Antibody Fv variants against an archaeal MoaD/ThiS family protein

The target was a MoaD/ThiS family protein from a Thorarchaeota archaeon.

Target sequence: MRVQVKLYATLREYAAPDNEIGASFEVQLIGNALEDLFKQLGFGMERAKIVMINGGSVVDLSTQLNEDDLVLIFPPVGGGVV

Starting Fv, with heavy chain (HC) and light chain (LC) each numbered sequentially: VH: QVQLQHSGGGLEQPGGSLRISCAASGFTVSDYYMSWVRQAPGKGLQWVSTISDDGSHTHYADSVRGRFTVSRDTSKNMVYLQMNSLRVEDTALYYCVKDESYDAFWGQGTLVTVSS VL: DIQMTQSPATLSVSPGETVTLSCRASQSIFFMVAWYRHKAGQAPMILVSGANKRASGAPARFSGSGYGTEFTLTITSLQSEDFAVYYCLQLLEFPFTFGQGTKVEVK

Co-folded model of the target and the binder:
Amino acid sequence: MRVQVKLYATLREYAAPDNEIGASFEVQLIGNALEDLFKQLGFGMERAKIVMINGGSVVDLSTQLNEDDLVLIFPPVGGGVV
Amino acid sequence: QVQLQHSGGGLEQPGGSLRISCAASGFTVSDYYMSWVRQAPGKGLQWVSTISDDGSHTHYADSVRGRFTVSRDTSKNMVYLQMNSLRVEDTALYYCVKDESYDAFWGQGTLVTVSS
Amino acid sequence: DIQMTQSPATLSVSPGETVTLSCRASQSIFFMVAWYRHKAGQAPMILVSGANKRASGAPARFSGSGYGTEFTLTITSLQSEDFAVYYCLQLLEFPFTFGQGTKVEVK
Repeated sequence: MRVQVKLYATLREYAAPDNEIGASFEVQLIGNALEDLFKQLGFGMERAKIVMINGGSVVDLSTQLNEDDLVLIFPPVGGGVV
Repeated sequence: QVQLQHSGGGLEQPGGSLRISCAASGFTVSDYYMSWVRQAPGKGLQWVSTISDDGSHTHYADSVRGRFTVSRDTSKNMVYLQMNSLRVEDTALYYCVKDESYDAFWGQGTLVTVSS
Repeated sequence: DIQMTQSPATLSVSPGETVTLSCRASQSIFFMVAWYRHKAGQAPMILVSGANKRASGAPARFSGSGYGTEFTLTITSLQSEDFAVYYCLQLLEFPFTFGQGTKVEVK
């Protein structure tokens, strides 16, 4: 399935090549759960404290994703930077 | 106990180069994102640069991109800022910052003065 | 770039007072804000991160709130060490940006 992802701050290191600041990028997801997205992006929950799907906060890695969902992922908020 | 010891500050001329350093103790620099933040005389704080925990990604403020390079030596537990093509506006107190979840630790800073 | 605007520029208060400092972002930064206290001659000290999470070394008299574009730092029962400059910092996108600072000075 296809989802849209926005990664903020230091998580942009895991974004698609040429992804610009503030832009989403498309992921052709293998599977249908939030944890499948994390595996495919190459990072775990220790680097991502808050996830929002279509404007709603999510805490459960088994959460099902749908076609064209917008997934916002935020790192832990540090003091100076992440 | 965490400590960040600065060195390498001093006086340079415009167009010159200087490397400033931050020696870490009480933690391993390769476990954390490390940043440089500066404060020019009479001004506020300005973020300068960040290096990722694995060292594979670096980020720079637009005003220093292409002139400054952040790096580290994990065997010595050191973080560096190489400053080339220095300008008068680079005059500031430079802080090394250890970043972590919901917290940060700052060194006392090192002064860089750029003047003719 | 995201601009952070602090108000007031200067605040003259007496010890023991409760004060509220403001910070406005030029676009939504969600909760991605930190607050610092900076006393002359010392390193900056983090007080609050994630809009409302008190940092481990910060005194309990500090609290933060806000979401989106408007954020506040509240200092209850202001102490002598609290006469300093305070900065907010956005952590949503590079380049990370500080506000211009609020100076809290003794009346």

Nothing was measured at the bench; all structures and effects on binding were computed.

1. As a result of HC Ser101→Asp + HC Tyr102→Asn + LC Leu91→Tyr, predicted affinity decreased. In the starting design, HC Tyr102 had packed against target Val77 and shared a backbone hydrogen bond with it, while LC Leu91 lay against target Gly80. The mutant could not be placed reliably, so the starting design remained the incumbent.

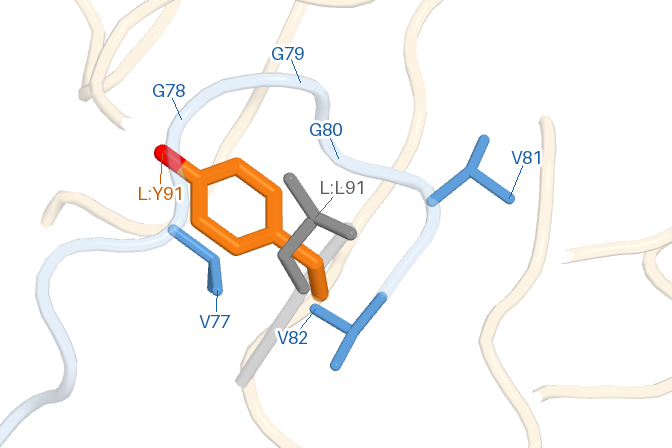
LC Leu91→Tyr beside target Val77 through Val82, with the old side chain gray, the new one orange and the target blue. Here and below, any dashes link polar atoms that lie close in one sampled model; the discussion ignores those that don't recur across predictions.

2. HC Asp99→Tyr + HC Ser101→Asp + LC Gly50→Thr seemed unfavorable to predicted binding. HC Asp99 had hydrogen-bonded to the backbone of the target's C-terminal tail, from Gly79 to Val82. Losing that carboxylate may have mattered, but the mutant's orientation was too uncertain to tell.

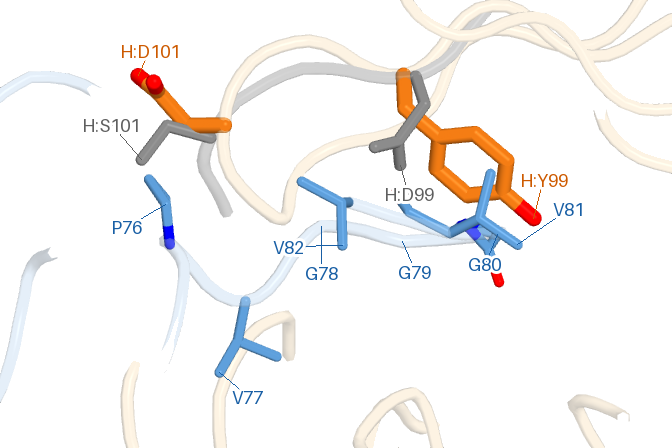
HC Asp99→Tyr + HC Ser101→Asp, laid onto the earlier pose, near target Pro76 through Val82.

3. When HC Ser101→Asp + HC Tyr102→Ile + LC Gly50→Thr was introduced, the modelled complex was tighter. HC Ser101 had only grazed target Lys49, whereas Asp formed a salt bridge with it. LC Thr50 and LC Leu91 now packed against target Val77. These gains apparently outweighed the loss of the HC Tyr102 and LC Phe31 contacts with that valine, and of hydrogen bonds to target Gly79. This mutant became the incumbent.

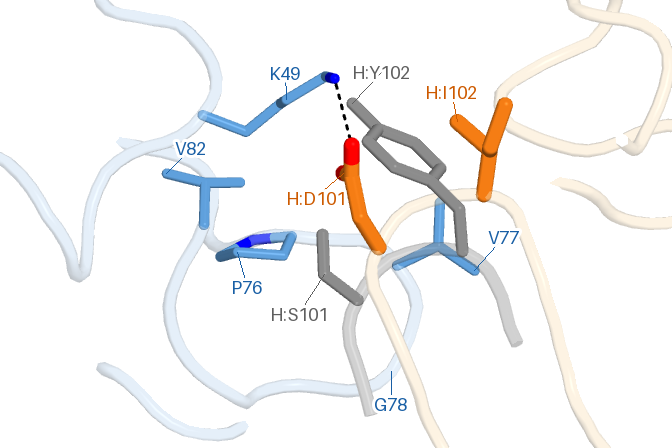
HC Ser101→Asp + HC Tyr102→Ile near target Lys49, Pro76 and Val77.

4. With HC Asp31→Asn + HC Ile102→Asn + LC Leu91→Tyr, predicted affinity fell. HC Asn102 hydrogen-bonded to target Lys49, which Ile had only brushed, and LC Tyr91 reached target Gly79 as well as Val77. HC position 31 made no lasting contact either way. The contacts did not explain the decline.

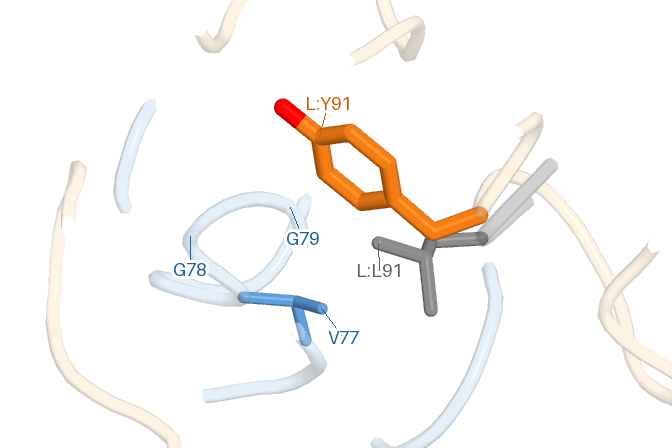
LC Leu91→Tyr beside target Val77, Gly78 and Gly79.

5. HC Asp101→Thr + LC Thr50→Ser appeared to work against binding in the model. The salt bridge to target Lys49 gave way to a hydrogen bond from the binder's backbone, and the smaller LC Ser50 scarcely reached target Val77. New hydrogen bonds from HC CDR3 to target Gly78 apparently could not make up for the lost charge pair and packing.

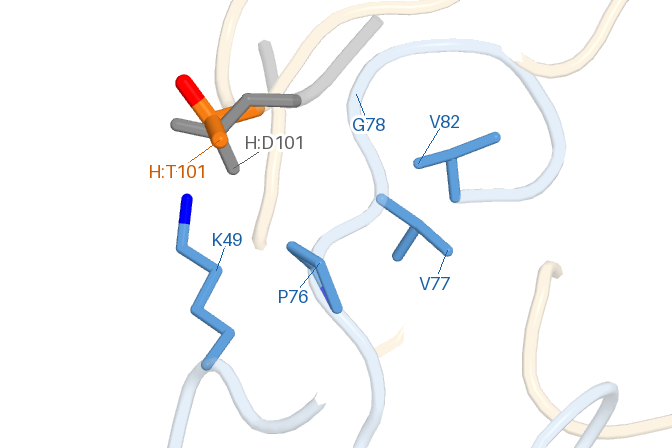
HC Asp101→Thr near target Lys49, Val77 and Gly78.

6. When HC Asp101→Ser + LC Phe30→Val + LC Leu92→Val was introduced, the predicted complex was much weaker. No dependable binding mode emerged. The changes removed the charge facing target Lys49 and shortened side chains that had covered target Tyr8 and Phe74, so either region could have been responsible.

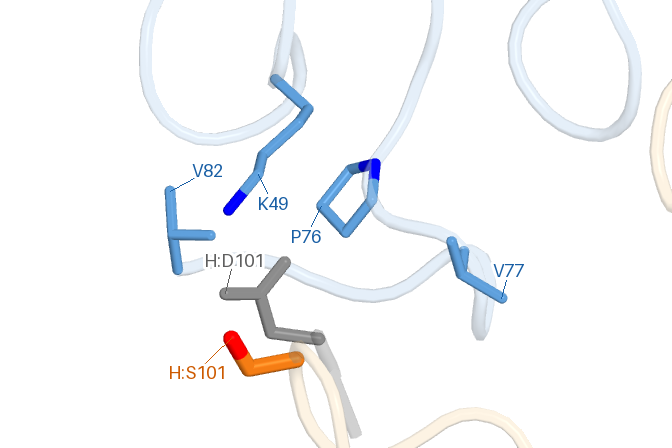
HC Asp101→Ser, laid onto the earlier pose, near target Lys49, Pro76 and Val77.

7. As a result of HC Tyr33→Phe + HC Asp101→Arg + HC Ile102→Val, expected affinity dropped sharply. HC Tyr33, which had rested on target Thr10, Gly79 and Gly80, lost its hydroxyl, and Arg put a positive charge where Asp had paired with target Lys49. Repulsion was plausible, although the mutant's placement was too doubtful to show it.

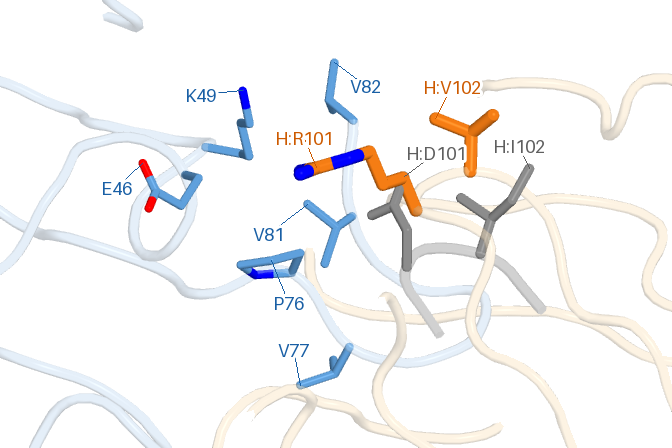
HC Asp101→Arg + HC Ile102→Val near target Glu46, Lys49 and Val77.

8. In the model, LC Phe31→Gly + LC Leu91→Tyr + LC Leu92→Phe seemed strongly unfavorable to binding. Gly removed the ring that had covered target Ile50 and Phe74, while bulkier aromatics replaced the leucines against target Val77, Tyr8 and Phe74. With no trustworthy structure, a cavity and crowding both remained possible causes.

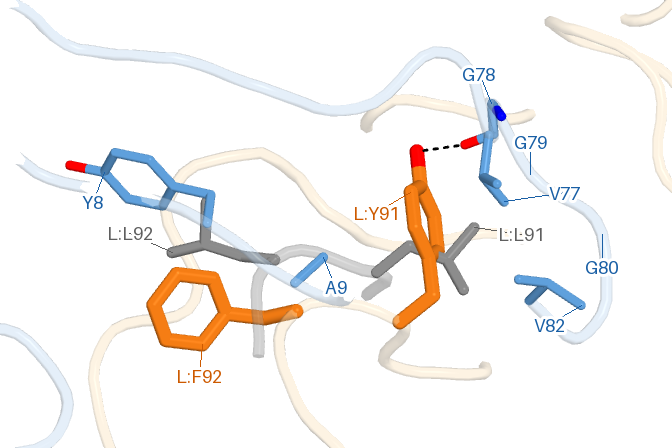
LC Leu91→Tyr + LC Leu92→Phe near target Tyr8, Ala9 and Val77.

9. With HC Tyr33→Arg + HC Asp101→Ser + LC Phe30→Tyr, the computed complex was far weaker. A flexible cation replaced the ring on target Thr10, target Lys49 lost its acidic partner, and a hydroxyl was added to the ring on target Tyr8, Leu72 and Phe74. The mutant's position was unresolved, and no one change could be blamed.

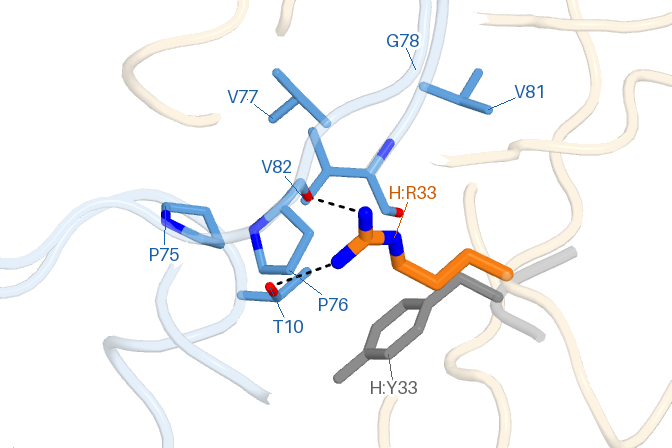
HC Tyr33→Arg near target Thr10, Val77 and Gly78.

10. Following HC Tyr33→Val + HC Asp101→Tyr + LC Phe30→Leu, predicted affinity decreased steeply. Again the model settled on no clear arrangement. Smaller aliphatic side chains probably covered target Thr10 and the Phe74 patch less well than the rings had, and Tyr could not form the salt bridge to target Lys49.

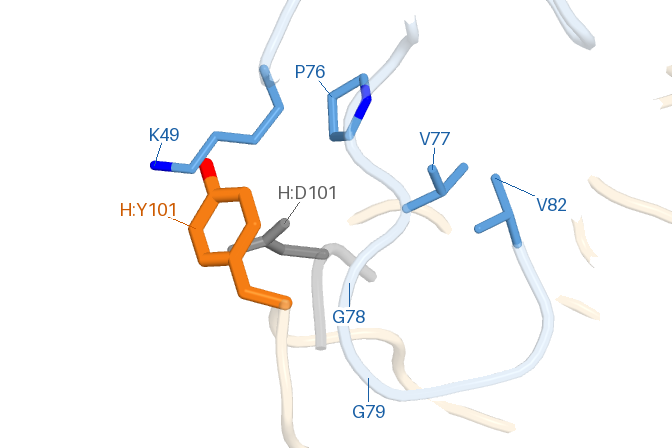
HC Asp101→Tyr near target Lys49, Pro76 and Val77.

11. HC His57→Ser + LC Phe30→Pro + LC Leu91→Ala appeared highly detrimental to modelled binding. HC His57 had packed against and hydrogen-bonded to target Glu13, LC Phe30 had covered the Phe74 patch, and LC Leu91 had met target Val77. Each replacement was smaller, suggesting lost contact, though the docking was too uncertain to confirm it.

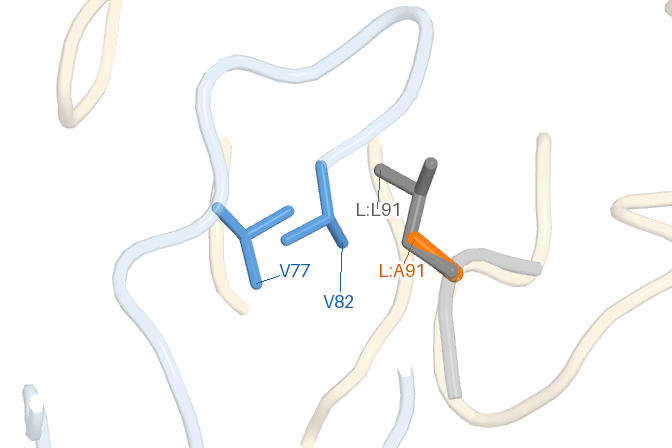
LC Leu91→Ala near target Val77 and Val82.

12. When HC Asp31→Asn + HC Asp99→Tyr + HC Ile102→Asn was introduced, the predicted complex was much tighter. HC Asp99 had by now only rested against target Gly78; Tyr covered Val77 too. HC Asn102 hydrogen-bonded to target Lys49, HC His59 gained a hydrogen bond to target Glu13, and HC Asn31 stayed off the interface. Both asparagines had appeared in mutant 4, which pointed to HC Tyr99 as a contributor, though its showing in mutant 2 suggested that it depended on its neighbors. This became the incumbent.

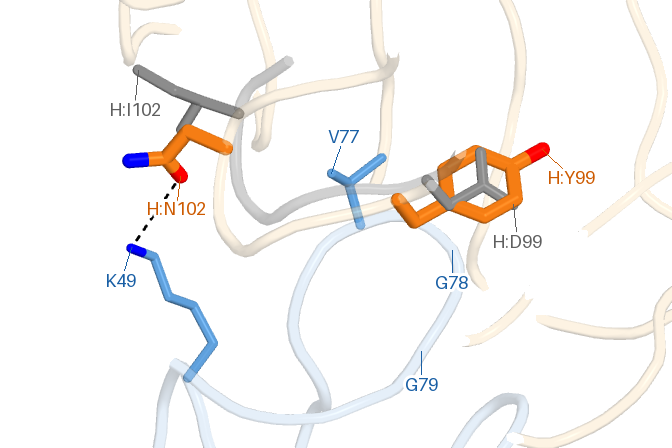
HC Asp99→Tyr + HC Ile102→Asn near target Lys49, Val77 and Gly78.

13. As a result of HC Ser52→Lys + HC Asn102→Ile, computed affinity declined. HC Lys52 reached much further than Ser, forming a salt bridge with target Glu13 and a hydrogen bond to target Tyr14, but it sat close to the like charge of target Arg47. HC Tyr33 and HC His59 lost their hydrogen bonds to Glu13, and HC Ile102 gave up the one to target Lys49. The new charge pair seemingly did not repay those costs.

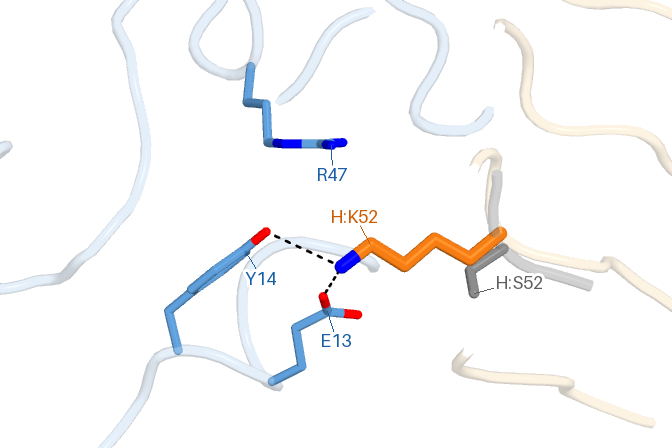
HC Ser52→Lys among target Glu13, Tyr14 and Arg47.

14. HC Asp53→Ala + HC Tyr99→Met seemed very unfavorable to predicted binding. Ala abolished the salt bridge to target Arg47, and Met kept contact with target Gly78 but not Val77. The HC His59 hydrogen bond to target Glu13 also disappeared. Either change could have driven the loss.

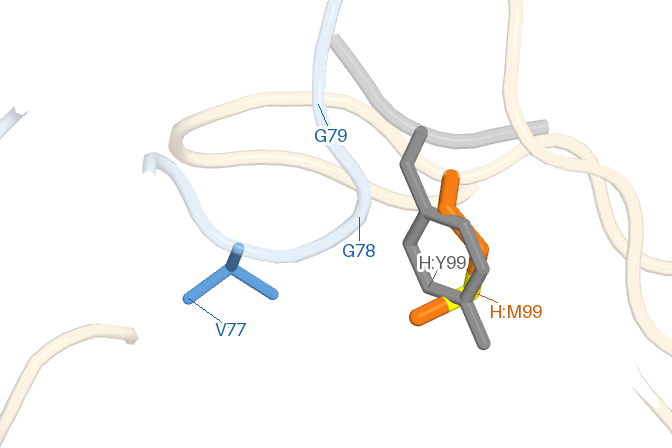
HC Tyr99→Met beside target Val77, Gly78 and Gly79.

15. With HC Ser52→Tyr + HC His57→Tyr + LC Phe31→Ser, the modelled complex was considerably weaker. No reliable orientation was found. The tyrosines may have crowded target Glu13, while a small polar Ser was a poor match for target Ile50 and Phe74, which LC Phe31 had covered.

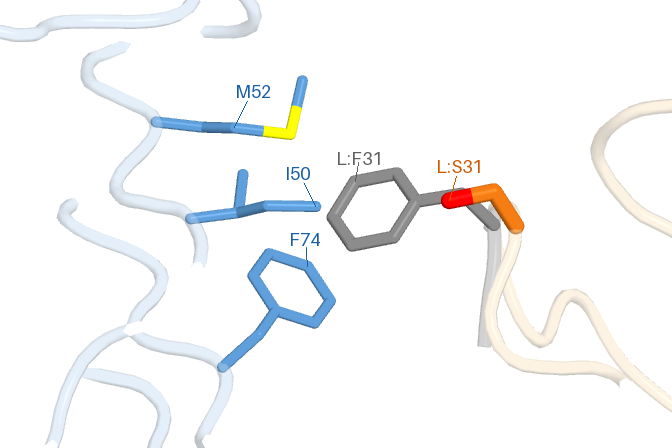
LC Phe31→Ser near target Ile50, Met52 and Phe74.

16. After HC Ser52→Asp + HC His57→Arg + HC Tyr99→Glu, expected affinity fell substantially. HC Arg57 formed a salt bridge with target Glu13, but HC Asp52 placed a like charge beside it, and the hydrogen bonds from HC Tyr33 and HC His59 were lost. HC Glu99 gained a backbone hydrogen bond to target Gly80 while abandoning Val77. As in mutant 13, a new salt bridge to Glu13 came at the expense of its existing partners.

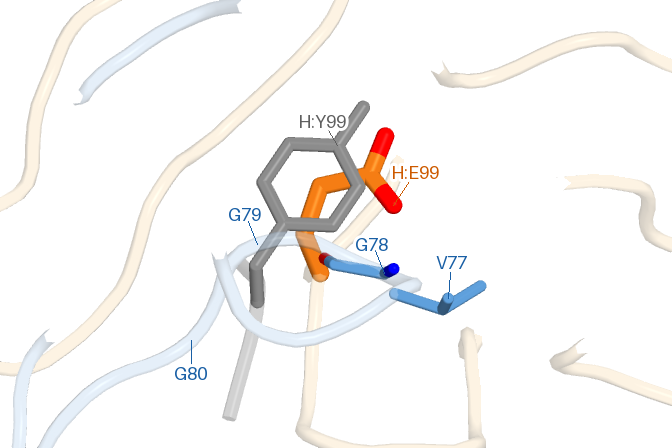
HC Tyr99→Glu beside target Val77 through Gly80.

17. HC Tyr99→Leu + LC Ser49→Thr + LC Leu92→Pro appeared markedly unfavorable to computed binding. LC Pro92 preserved the contacts with target Tyr8, Ala9 and Phe74, but the binding geometry shifted. HC Leu99 met target Gly80 through Val82, and LC Thr49 met Gly78 and Gly79, both leaving Val77. Target Val81 lodged against HC Val37 and HC Trp47, while HC Tyr33 lost its hold on target Glu13, Gly78 and Gly79. The rearranged tail probably fitted less well.

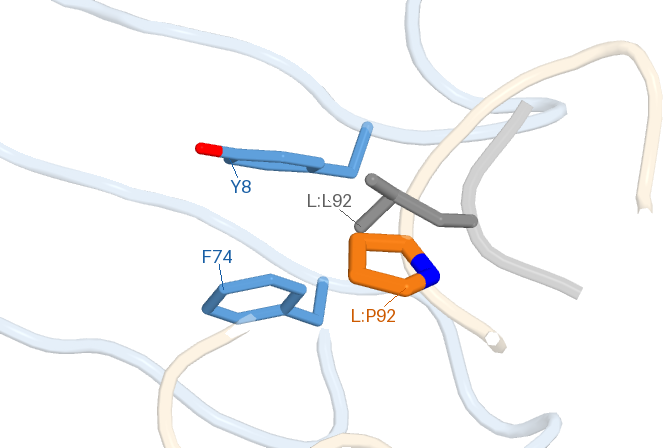
LC Leu92→Pro beside target Tyr8 and Phe74.

18. When LC Thr50→Ile + LC Leu91→Tyr was introduced, the predicted complex was tighter. LC Thr50 had ceased to make steady contact, whereas the more hydrophobic Ile packed against target Lys49 and target Ile50. LC Tyr91 stayed on target Val77. LC Ile46 gained contact with that valine and LC Met32 with target Pro75, although HC Asp101 lost a backbone hydrogen bond to Val77. Broader nonpolar packing was the likely reason, but LC Tyr91, also present in mutants 1, 4 and 8, could not be credited separately. Both changes were kept.

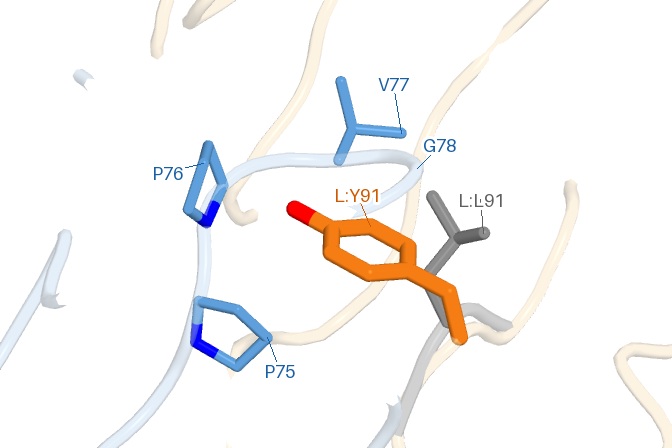
LC Leu91→Tyr near target Pro75 through Gly78.

Mutant 18 was the best design overall, with a confidently modelled interface and much stronger predicted binding than the start. It carried HC Asp31→Asn + HC Asp99→Tyr + HC Ser101→Asp + HC Tyr102→Asn + LC Gly50→Ile + LC Leu91→Tyr.

Final sequence: VH: QVQLQHSGGGLEQPGGSLRISCAASGFTVSNYYMSWVRQAPGKGLQWVSTISDDGSHTHYADSVRGRFTVSRDTSKNMVYLQMNSLRVEDTALYYCVKYEDNDAFWGQGTLVTVSS VL: DIQMTQSPATLSVSPGETVTLSCRASQSIFFMVAWYRHKAGQAPMILVSIANKRASGAPARFSGSGYGTEFTLTITSLQSEDFAVYYCLQYLEFPFTFGQGTKVEVK

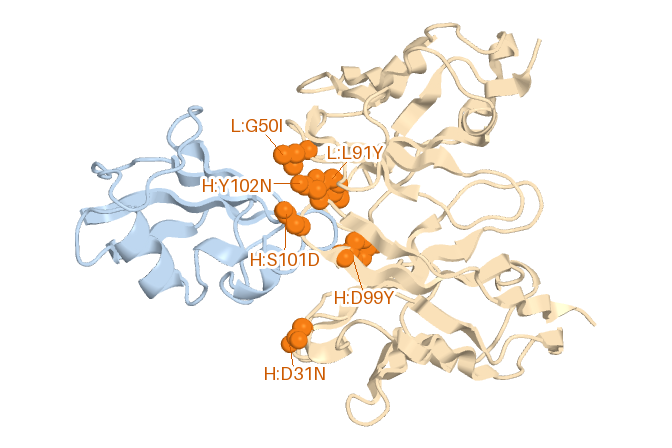
The final complex, with the target pale blue, the binder pale orange and side chains differing from the start as orange spheres.

Every mutant combined changes, so preferences at single positions remained inferences. The predictions favored large hydrophobic side chains over the target's sheet: LC Phe30, Phe31, Met32 and Leu92 around target Tyr8, Ile50, Met52, Leu72 and Phe74, with LC Ile50 reaching target Lys49 and Ile50. Beside them, LC Phe94 and Phe96 covered target Ala9. Along the target's tail, the predictions favored aromatics, with HC Tyr33 against the glycines and HC Tyr99 and LC Tyr91 against Val77.

For the target's charged residues, the favored partners were acidic HC Asp53 for Arg47, acidic HC Asp101 plus the amide of HC Asn102 for Lys49, and hydrogen-bonding HC Tyr33 and His59 for Glu13, with HC His57 packed alongside and a small Ser at HC 52. The predictions argued against removing either aspartate, putting charge or bulk at HC 52, shrinking the LC phenylalanines at 30 and 31, replacing HC Tyr33, or exchanging HC Tyr99 for side chains that let go of target Val77.